The target is a bacterial PEP-CTERM protein-sorting domain-containing protein.

Target sequence: MNKKFRHLGIFLALCLSLLPSLARAQWDFFVTPDELVLPAGTGYYTVWSYLQYWGSDPIDIRFVSFSDGLVAVGVTVDDMPFYDWVFNDLTDLTLHFEPYETHSFPLFSIEVASDAPSALYTPTAVLEFDEIGGASGVALGASWLLEVQGAPVPEPATMVVLASGLAVLFVKSRIHRKV

Starting binder sequence: DDDEELEEVESELADLIREVAEENGFEGVDEVIEIFDDAAREDLDLYREMLRSKIGRRFLIKAIEYKFRKVAAQ

The predicted pose of the binder on its target:
């Protein structure tokens, strides 16, 4: 009995000491949609953010900025939708959260050039901010996926050469058989 | 004193604005400097804090880029 109580007490203390490392993150950040399939020539497709606060006390954040994480060929990411929102809609450049509140806001627009090649990208967007009266330099990652459906591969010359070569061989084969 | 602190903030802002313009090829540097000088006069403590903070300075760079793009779109 005393031996079991001591082991239980040590186990509970160890579990409690791990609680900070197992605590739910105070913030969840994700983009929506987080999986995009866009054809070449797509113009002005806007991606949104969701930022979820899980704290039990009201909080304000400031200096909110982001990076999309995309390094791509033929794709342009424009952050004007986000900074239009920040500089025109936020009072004193501050975003207020009540306990467990979610805020949704525009993040960026995507344009895919008409000659963009087919490719699959798996970037990570990073949202950064300071908590007023709290943590400085909060950084939150959100994985997202972009599949570019590129213009058709222009290899008609290769197909024409192959088809022409096969036709010549076929004709030559038929001529020899007659002889 | 407040006047000396404001002059220091305005000088750091102007330097940062010129760096952003040079790196990105933006025009209208003097107009953007005036916009941020006016903003810093309204809230000196905010701009001082942004210039001294890693996250705040990154945000300020984005604000400067944004203003250049707005000026160019006029």
């Amino acid at each position: 009995m005393n031996k079991k109580f001591r082991h239980l007490g040590i186990f509970l203390a160890l579990c409690l000491s791990l609680l900070p490392s197992l605590a739910r993150a105070q913030w969840d950040f994700f983009v929506t949609p987080d999986e995009l399939v866009l054809p070449a020539g797509t113009g002005y497709y806007t991606v949104w953010s969701y930022l979820q606060y899980w704290g039990s006390d009201p909080i304000d954040i400031r200096f909110v900025s982001f990076s999309d994480g995309l390094v791509a060929v033929g794709v342009t990411v424009d952050d004007m939708p986000f900074y239009d929102w920040v500089f025109n809609d936020l009072t004193d450049l501050t975003l207020h959260f009540e306990p467990y509140e979610t805020h949704s806001f525009p993040l960026f627009s995507i344009e895919v050039a008409s000659d963009a090649p087919s490719a699959l990208y798996t970037p990570t967007a990073v949202l950064e901010f300071d908590e007023i009266g709290g943590a400085s330099g909060v950084a939150l990652g959100a994985s997202w996926l972009l599949e570019v459906q590129g213009a058709p591969v222009p290899e008609p010359a290769t197909m024409v050469v192959l088809a022409s070569g096969l036709a010549v061989l076929f004709v030559k084969s038929r001529i020899h058989r007659k002889v | 004193d407040d006047d000396e602190e404001l002059e220091e903030v305005e000088s750091e802002l102007a330097d940062l604005i010129r760096e952003v313009a040079e790196e990105n090829g933006f025009e209208g540097v003097d107009e953007v400097i005036e916009i941020f000088d006016d903003a810093a006069r309204e809230d000196l403590d905010l701009y001082r804090e942004m210039l001294r903070s890693k996250i705040g300075r990154r945000f300020l760079i984005k604000a400067i880029e944004y203003k250049f793009r707005k000026v160019a779109a006029q």

All structures here are computed, and each effect comes from comparing predicted interfaces rather than from measurement.

## Step 1: E49K, G56L, Y66D

The starting binder, which is the first baseline, takes three replacements. Its E49 forms a salt bridge with target R62, and G56 grazes target F63. Y66 packs against the target's M80, Y83, D84 and F87 and hydrogen-bonds to D84 and N88.

Together they are predicted to weaken binding sharply, and the baseline stays. No reliable bound arrangement emerges. Like charges and the loss of an aromatic ring are plausible causes, but the replacements cannot be judged separately.

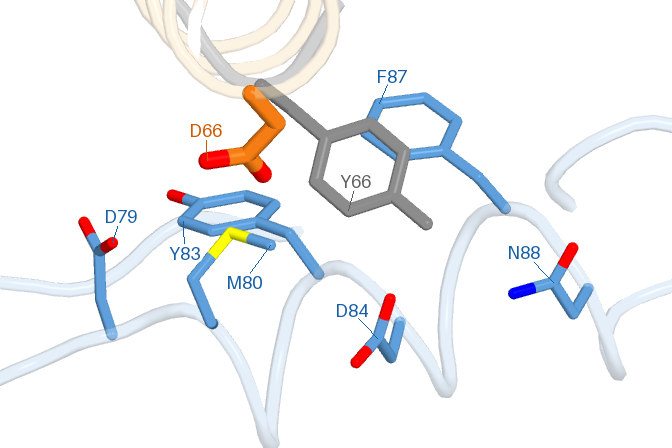
Y66D, laid onto the earlier design's pose, near target M80, Y83, D84 and F87, with the old side chain gray, the new one orange and target residues blue. Each close-up shows one of several predicted models, with close polar atoms joined by dashes; the text goes by what most predictions agree on, which may be fewer bonds.

## Step 2: F59Y, Y66H, K70M

Binder F59 sits in a hydrophobic patch formed by target F63, V64, V86, F87 and L93. Further along helix 4, Y66 covers the target helix around Y83, while K70 touches target M80 and pairs with D84.

A large drop in binding is predicted, so the set is discarded. The binder again has no dependable placement. Burying a hydroxyl, shrinking a ring or removing a charge could each contribute.

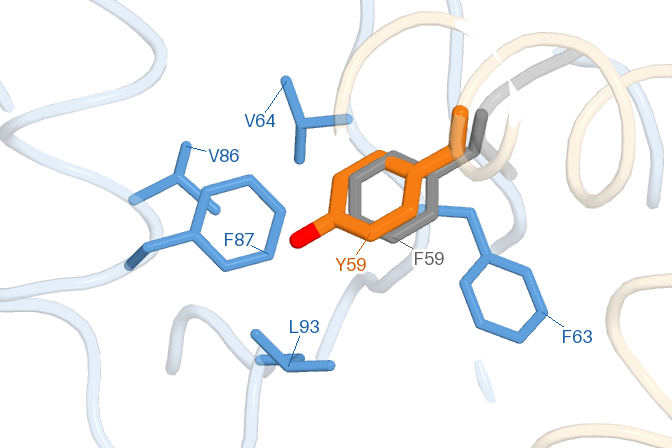
F59Y among target F63, V64, V86, F87 and L93.

## Step 3: I55N

Binder I55, early in helix 4, rests against target E128, F129, D130 and G137.

Asparagine here is predicted to boost binding, and this variant becomes the baseline. N55 still packs on E128 and F129, and adds hydrogen bonds to D130 and to the backbone of target F129 and V138. Binder S53 also gains a hydrogen bond to D130, although binder R69 loses its salt bridge with target D78. The amide probably satisfies polar groups that isoleucine could only cover.

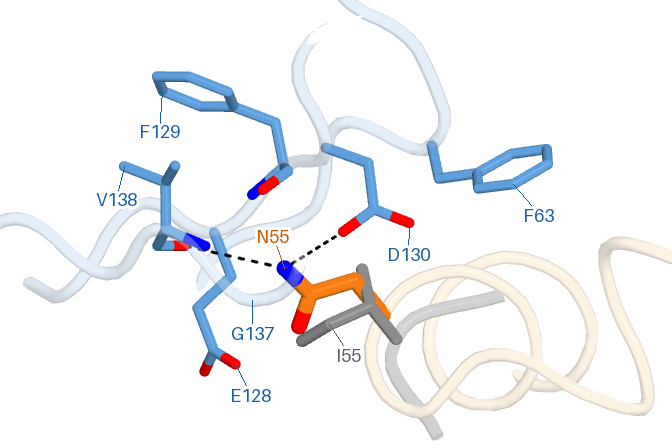
I55N beside target E128, F129, D130 and V138.

## Step 4: L46Q, A63V, Y66H

In the binder, L46 of helix 3 leans on target F63, A63 touches target F87, and Y66 spans target M80 to N88.

The trio is predicted to diminish binding greatly and is not kept. H66 retains M80, Y83 and D84 but loses F87 and N88. Q46 now hydrogen-bonds to the backbone of target L90 and L93, and V63 only brushes L90. Binder N55 also lets go of target F129. This suggests that the binder shifts toward L90, with the new contacts failing to repay those lost.

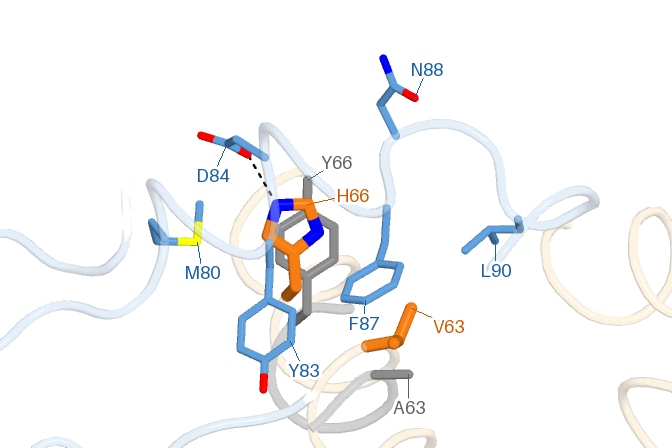
Y66H and A63V with target M80, Y83, D84, F87, N88 and L90.

## Step 5: K62N

Binder K62 forms a salt bridge with target D79 and lies against Y83.

Asparagine is predicted to weaken binding, leaving the baseline unchanged. N62 packs on Y83 and hydrogen-bonds to it, but the salt bridge is gone. Binder F59 also loses target V64, and Y66 loses its bond to target N88. A short, neutral side chain seems a poor substitute for lysine's reach and charge.

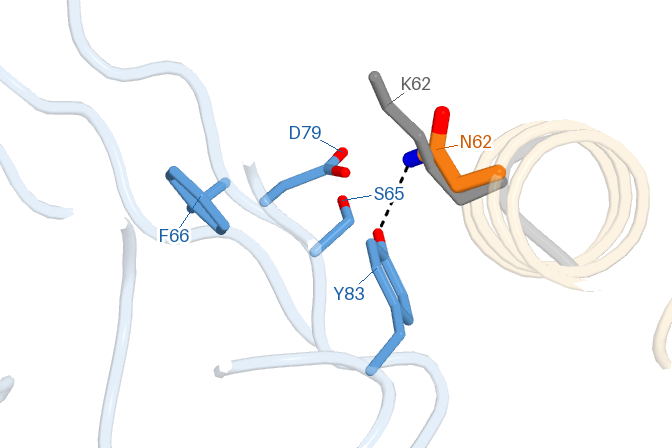
K62N near target D79 and Y83.

## Step 6: D37N

D37, in binder helix 2, has no steady contact with the target.

Predicted binding is essentially unchanged, and the replacement is not adopted. N37 makes no lasting contact either, so the charge here probably matters little to the interface.

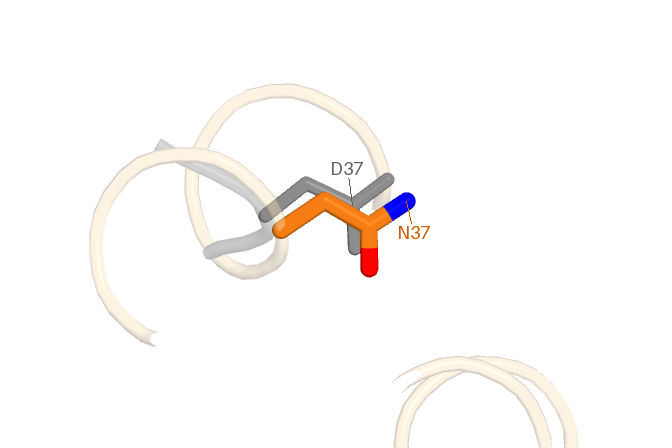
D37N, with no target residue close enough to draw.

## Step 7: L46V, R58E, F59M

Binder L46 packs on target F63, and F59 fills the adjoining hydrophobic patch. Binder R58 lies against target S65 and E128, forming a salt bridge with the latter.

Binding is predicted to be much weaker, and the baseline holds. E58 puts a negative charge beside E128, M59 keeps most of the patch but misses F87, and V46 makes only glancing contact. Repulsion and thinner packing are both likely costs, in unknown proportion.

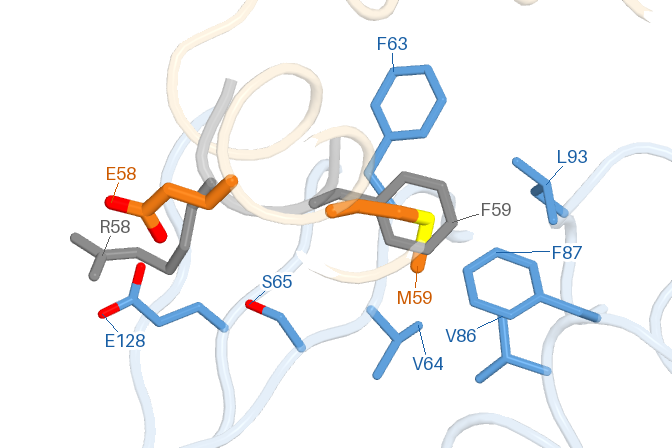
F59M and R58E with target F63, V64, V86, F87, L93 and E128.

## Step 8: R41E

Binder R41, in helix 2, does not consistently touch the target.

Reversing its charge is predicted to leave binding about the same, so arginine stays. E41 also finds no steady partner, which likely explains the indifference.

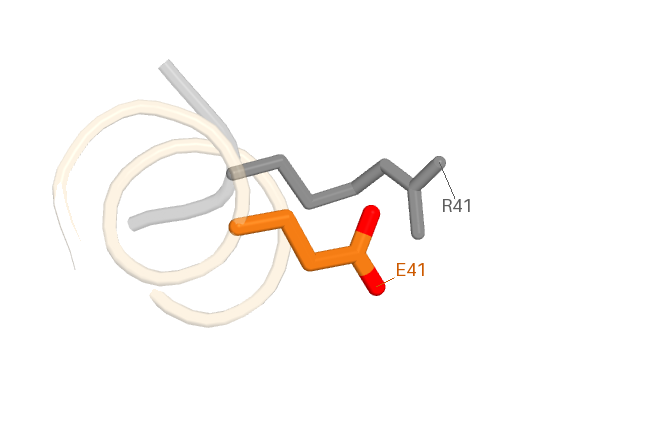
R41E, with no target residue near enough to show.

## Step 9: N55Y

Binder N55 packs on target E128 and F129 and hydrogen-bonds to D130 and the backbone of F129 and V138.

Tyrosine is predicted to diminish binding and is set aside. Y55 packs against E128, F129, G137 and V138, but the hydrogen bonds vanish, as does the one from binder S53 to D130. Taken with isoleucine, this suggests that the site values well-placed polar groups over bulk.

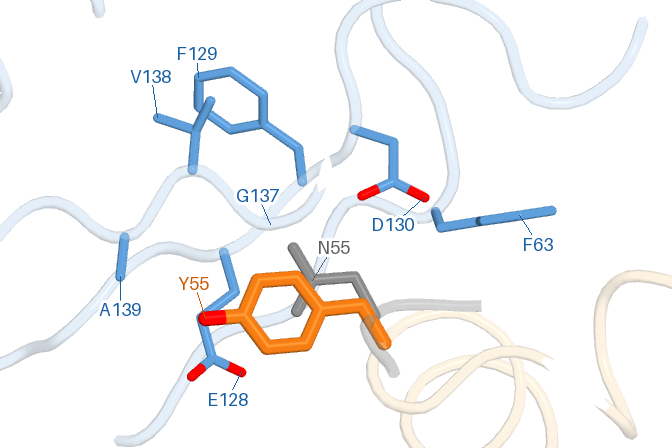
N55Y beside target E128, F129, D130, G137 and V138.

## Step 10: L46E

Binder L46 makes a hydrophobic contact with target F63.

This replacement alone is predicted to weaken binding severely, and leucine is retained. The variant has no trustworthy bound position. A carboxylate is probably costly against the phenyl ring, where it would give up water without gaining a polar partner.

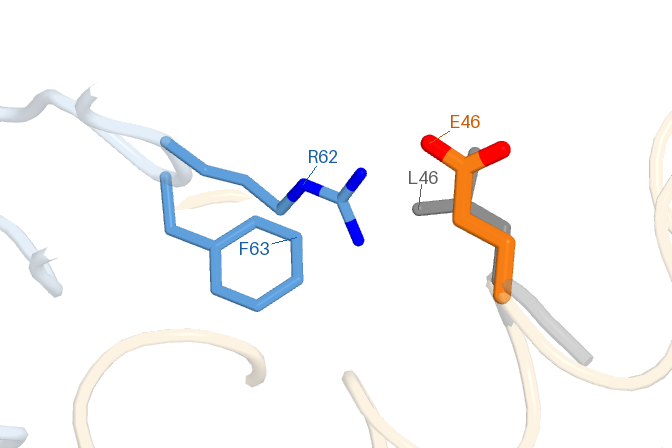
L46E, laid onto the earlier design's pose, near target R62 and F63.

## Step 11: K62S, A63W, R69Q

Binder K62 and R69 each form a salt bridge with target D79, and pack on Y83 and M80 respectively. Binder A63 touches target F87.

The combination is predicted to diminish binding substantially and is dropped. W63 reaches both F87 and L93, S62 keeps Y83, and Q69 only skims M80. Nothing in the set now pairs with D79, a likely cost in line with step 5, though tryptophan's own effect is unresolved.

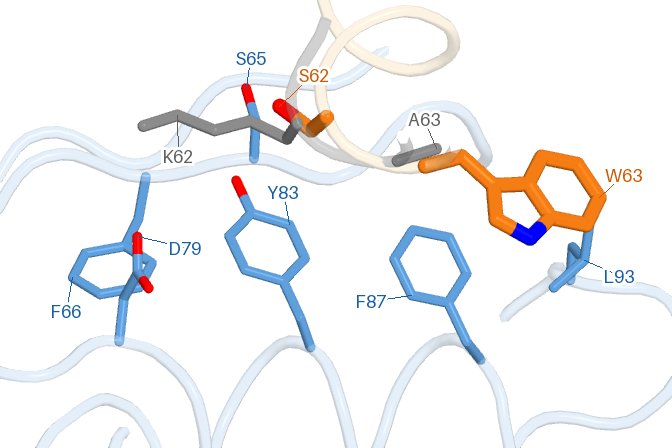
K62S and A63W with target D79, Y83, F87 and L93.

## Step 12: R58H, Y66L, R69N

Binder R58 pairs with target E128, and R69 with target D79. Between them, Y66 packs along the target helix and hydrogen-bonds to D84 and N88.

The prediction is a steep weakening of binding, so the baseline stands. No convincing complex forms. Shortening both arginines and removing the tyrosine ring probably strips away too many anchors at once.

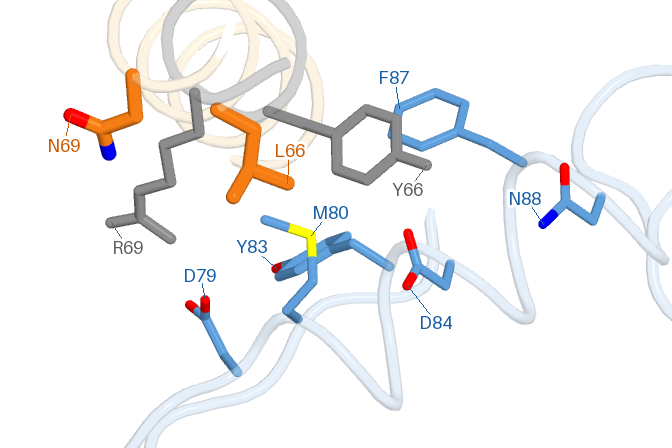
Y66L and R69N near target D79, M80, Y83, D84, F87 and N88.

## Step 13: F59D

Binder F59 contacts target F63, V64, V86, F87 and L93.

Aspartate is predicted to diminish binding drastically and is not carried forward. D59 keeps only F63. The binder appears to shift, with its F36 meeting target L90 and its N55 leaving target F129. A small, charged side chain likely can neither fill this patch nor tolerate burial in it.

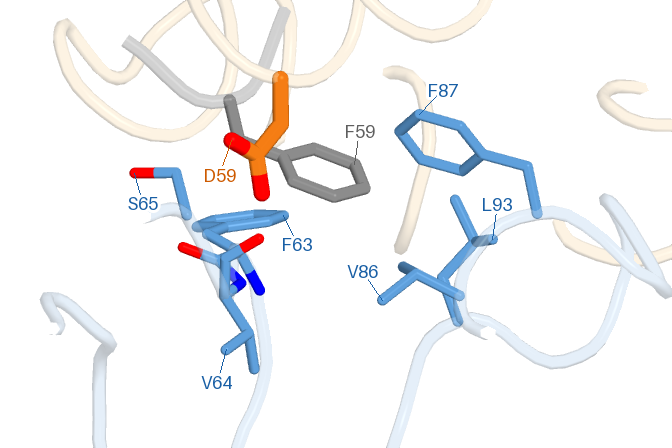
F59D among target F63, V64, V86, F87 and L93.

## Step 14: D2E, A21G, V71L

D2 and A21 lie in binder helix 1, and V71 in helix 4. None steadily contacts the target.

Together the replacements are predicted to strengthen binding, and they join the baseline. The new residues make no steady target contact either, so their contacts do not explain the gain. An indirect effect on the helices is possible, but no single replacement can be credited.

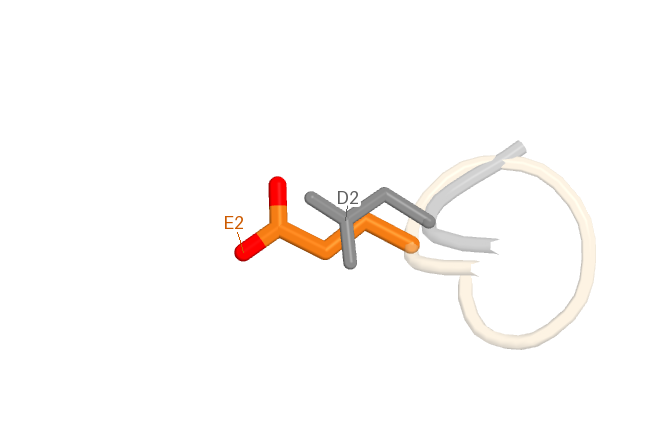
D2E, with no target residue within drawing distance.

## Step 15: E49Q, N55H, R58L

Binder E49 pairs with target R62, and N55 hydrogen-bonds to target F129, D130 and V138. Binder R58 pairs with target E128 and, in this baseline, hydrogen-bonds to S65 and the F66 backbone.

These changes are predicted to weaken binding heavily and are rejected. Q49 hardly meets R62, and L58 has no steady contact. H55 packs on E128, F129 and D130 but trades the earlier hydrogen bonds for one to the target F63 backbone. Binder K62 also loses target D79. The combined loss of polar pairings is the likely cause.

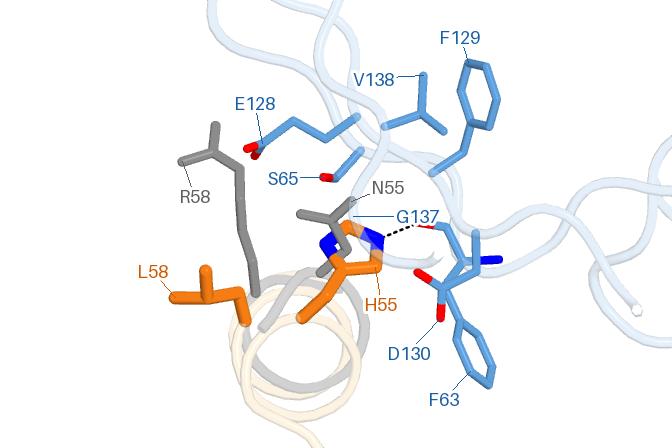
N55H and R58L with target F63, S65, E128, F129, D130 and V138.

## The resulting design

The best design comes from step 14 and carries D2E, A21G, I55N and V71L. It is predicted to bind far more strongly than the start, with a confidently modelled interface.

Final binder sequence: DEDEELEEVESELADLIREVGEENGFEGVDEVIEIFDDAAREDLDLYREMLRSKNGRRFLIKAIEYKFRKLAAQ

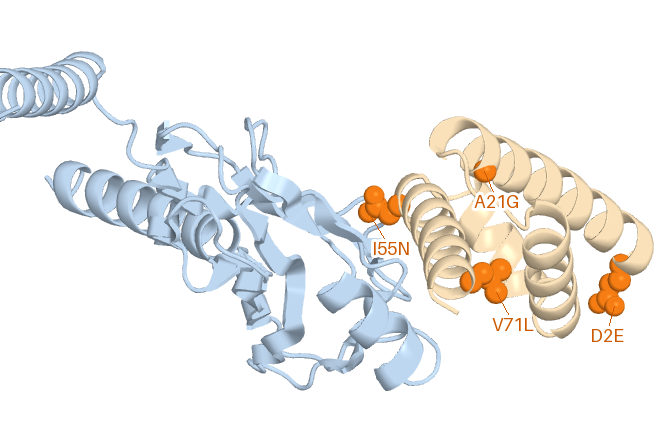
The whole final complex, with the target pale blue, the binder pale orange and side chains that differ from the start as orange spheres.

## What the predictions favor

The predictions favor a hydrophobic center, with binder F59 in the patch of target F63, V64, V86, F87 and L93, and binder L46 and M50 against F63. At binder position 55, they favor a compact amide that hydrogen-bonds to target D130 and the nearby backbone. Long, positive side chains suit the acidic rim, where binder R58 meets target E128, K62 and R69 meet D79, and K70 meets D84. Binder E49 complements target R62, and Y66 offers both a ring and a hydroxyl to the target helix from M80 to N88.

The clearest things to avoid are acidic residues at binder positions 46 and 59, tyrosine or isoleucine in place of N55, and a short, neutral residue at 62. The evidence for keeping E49, R58, A63, Y66, R69 and K70 is less direct, since they change only in combination, and M50 is never varied.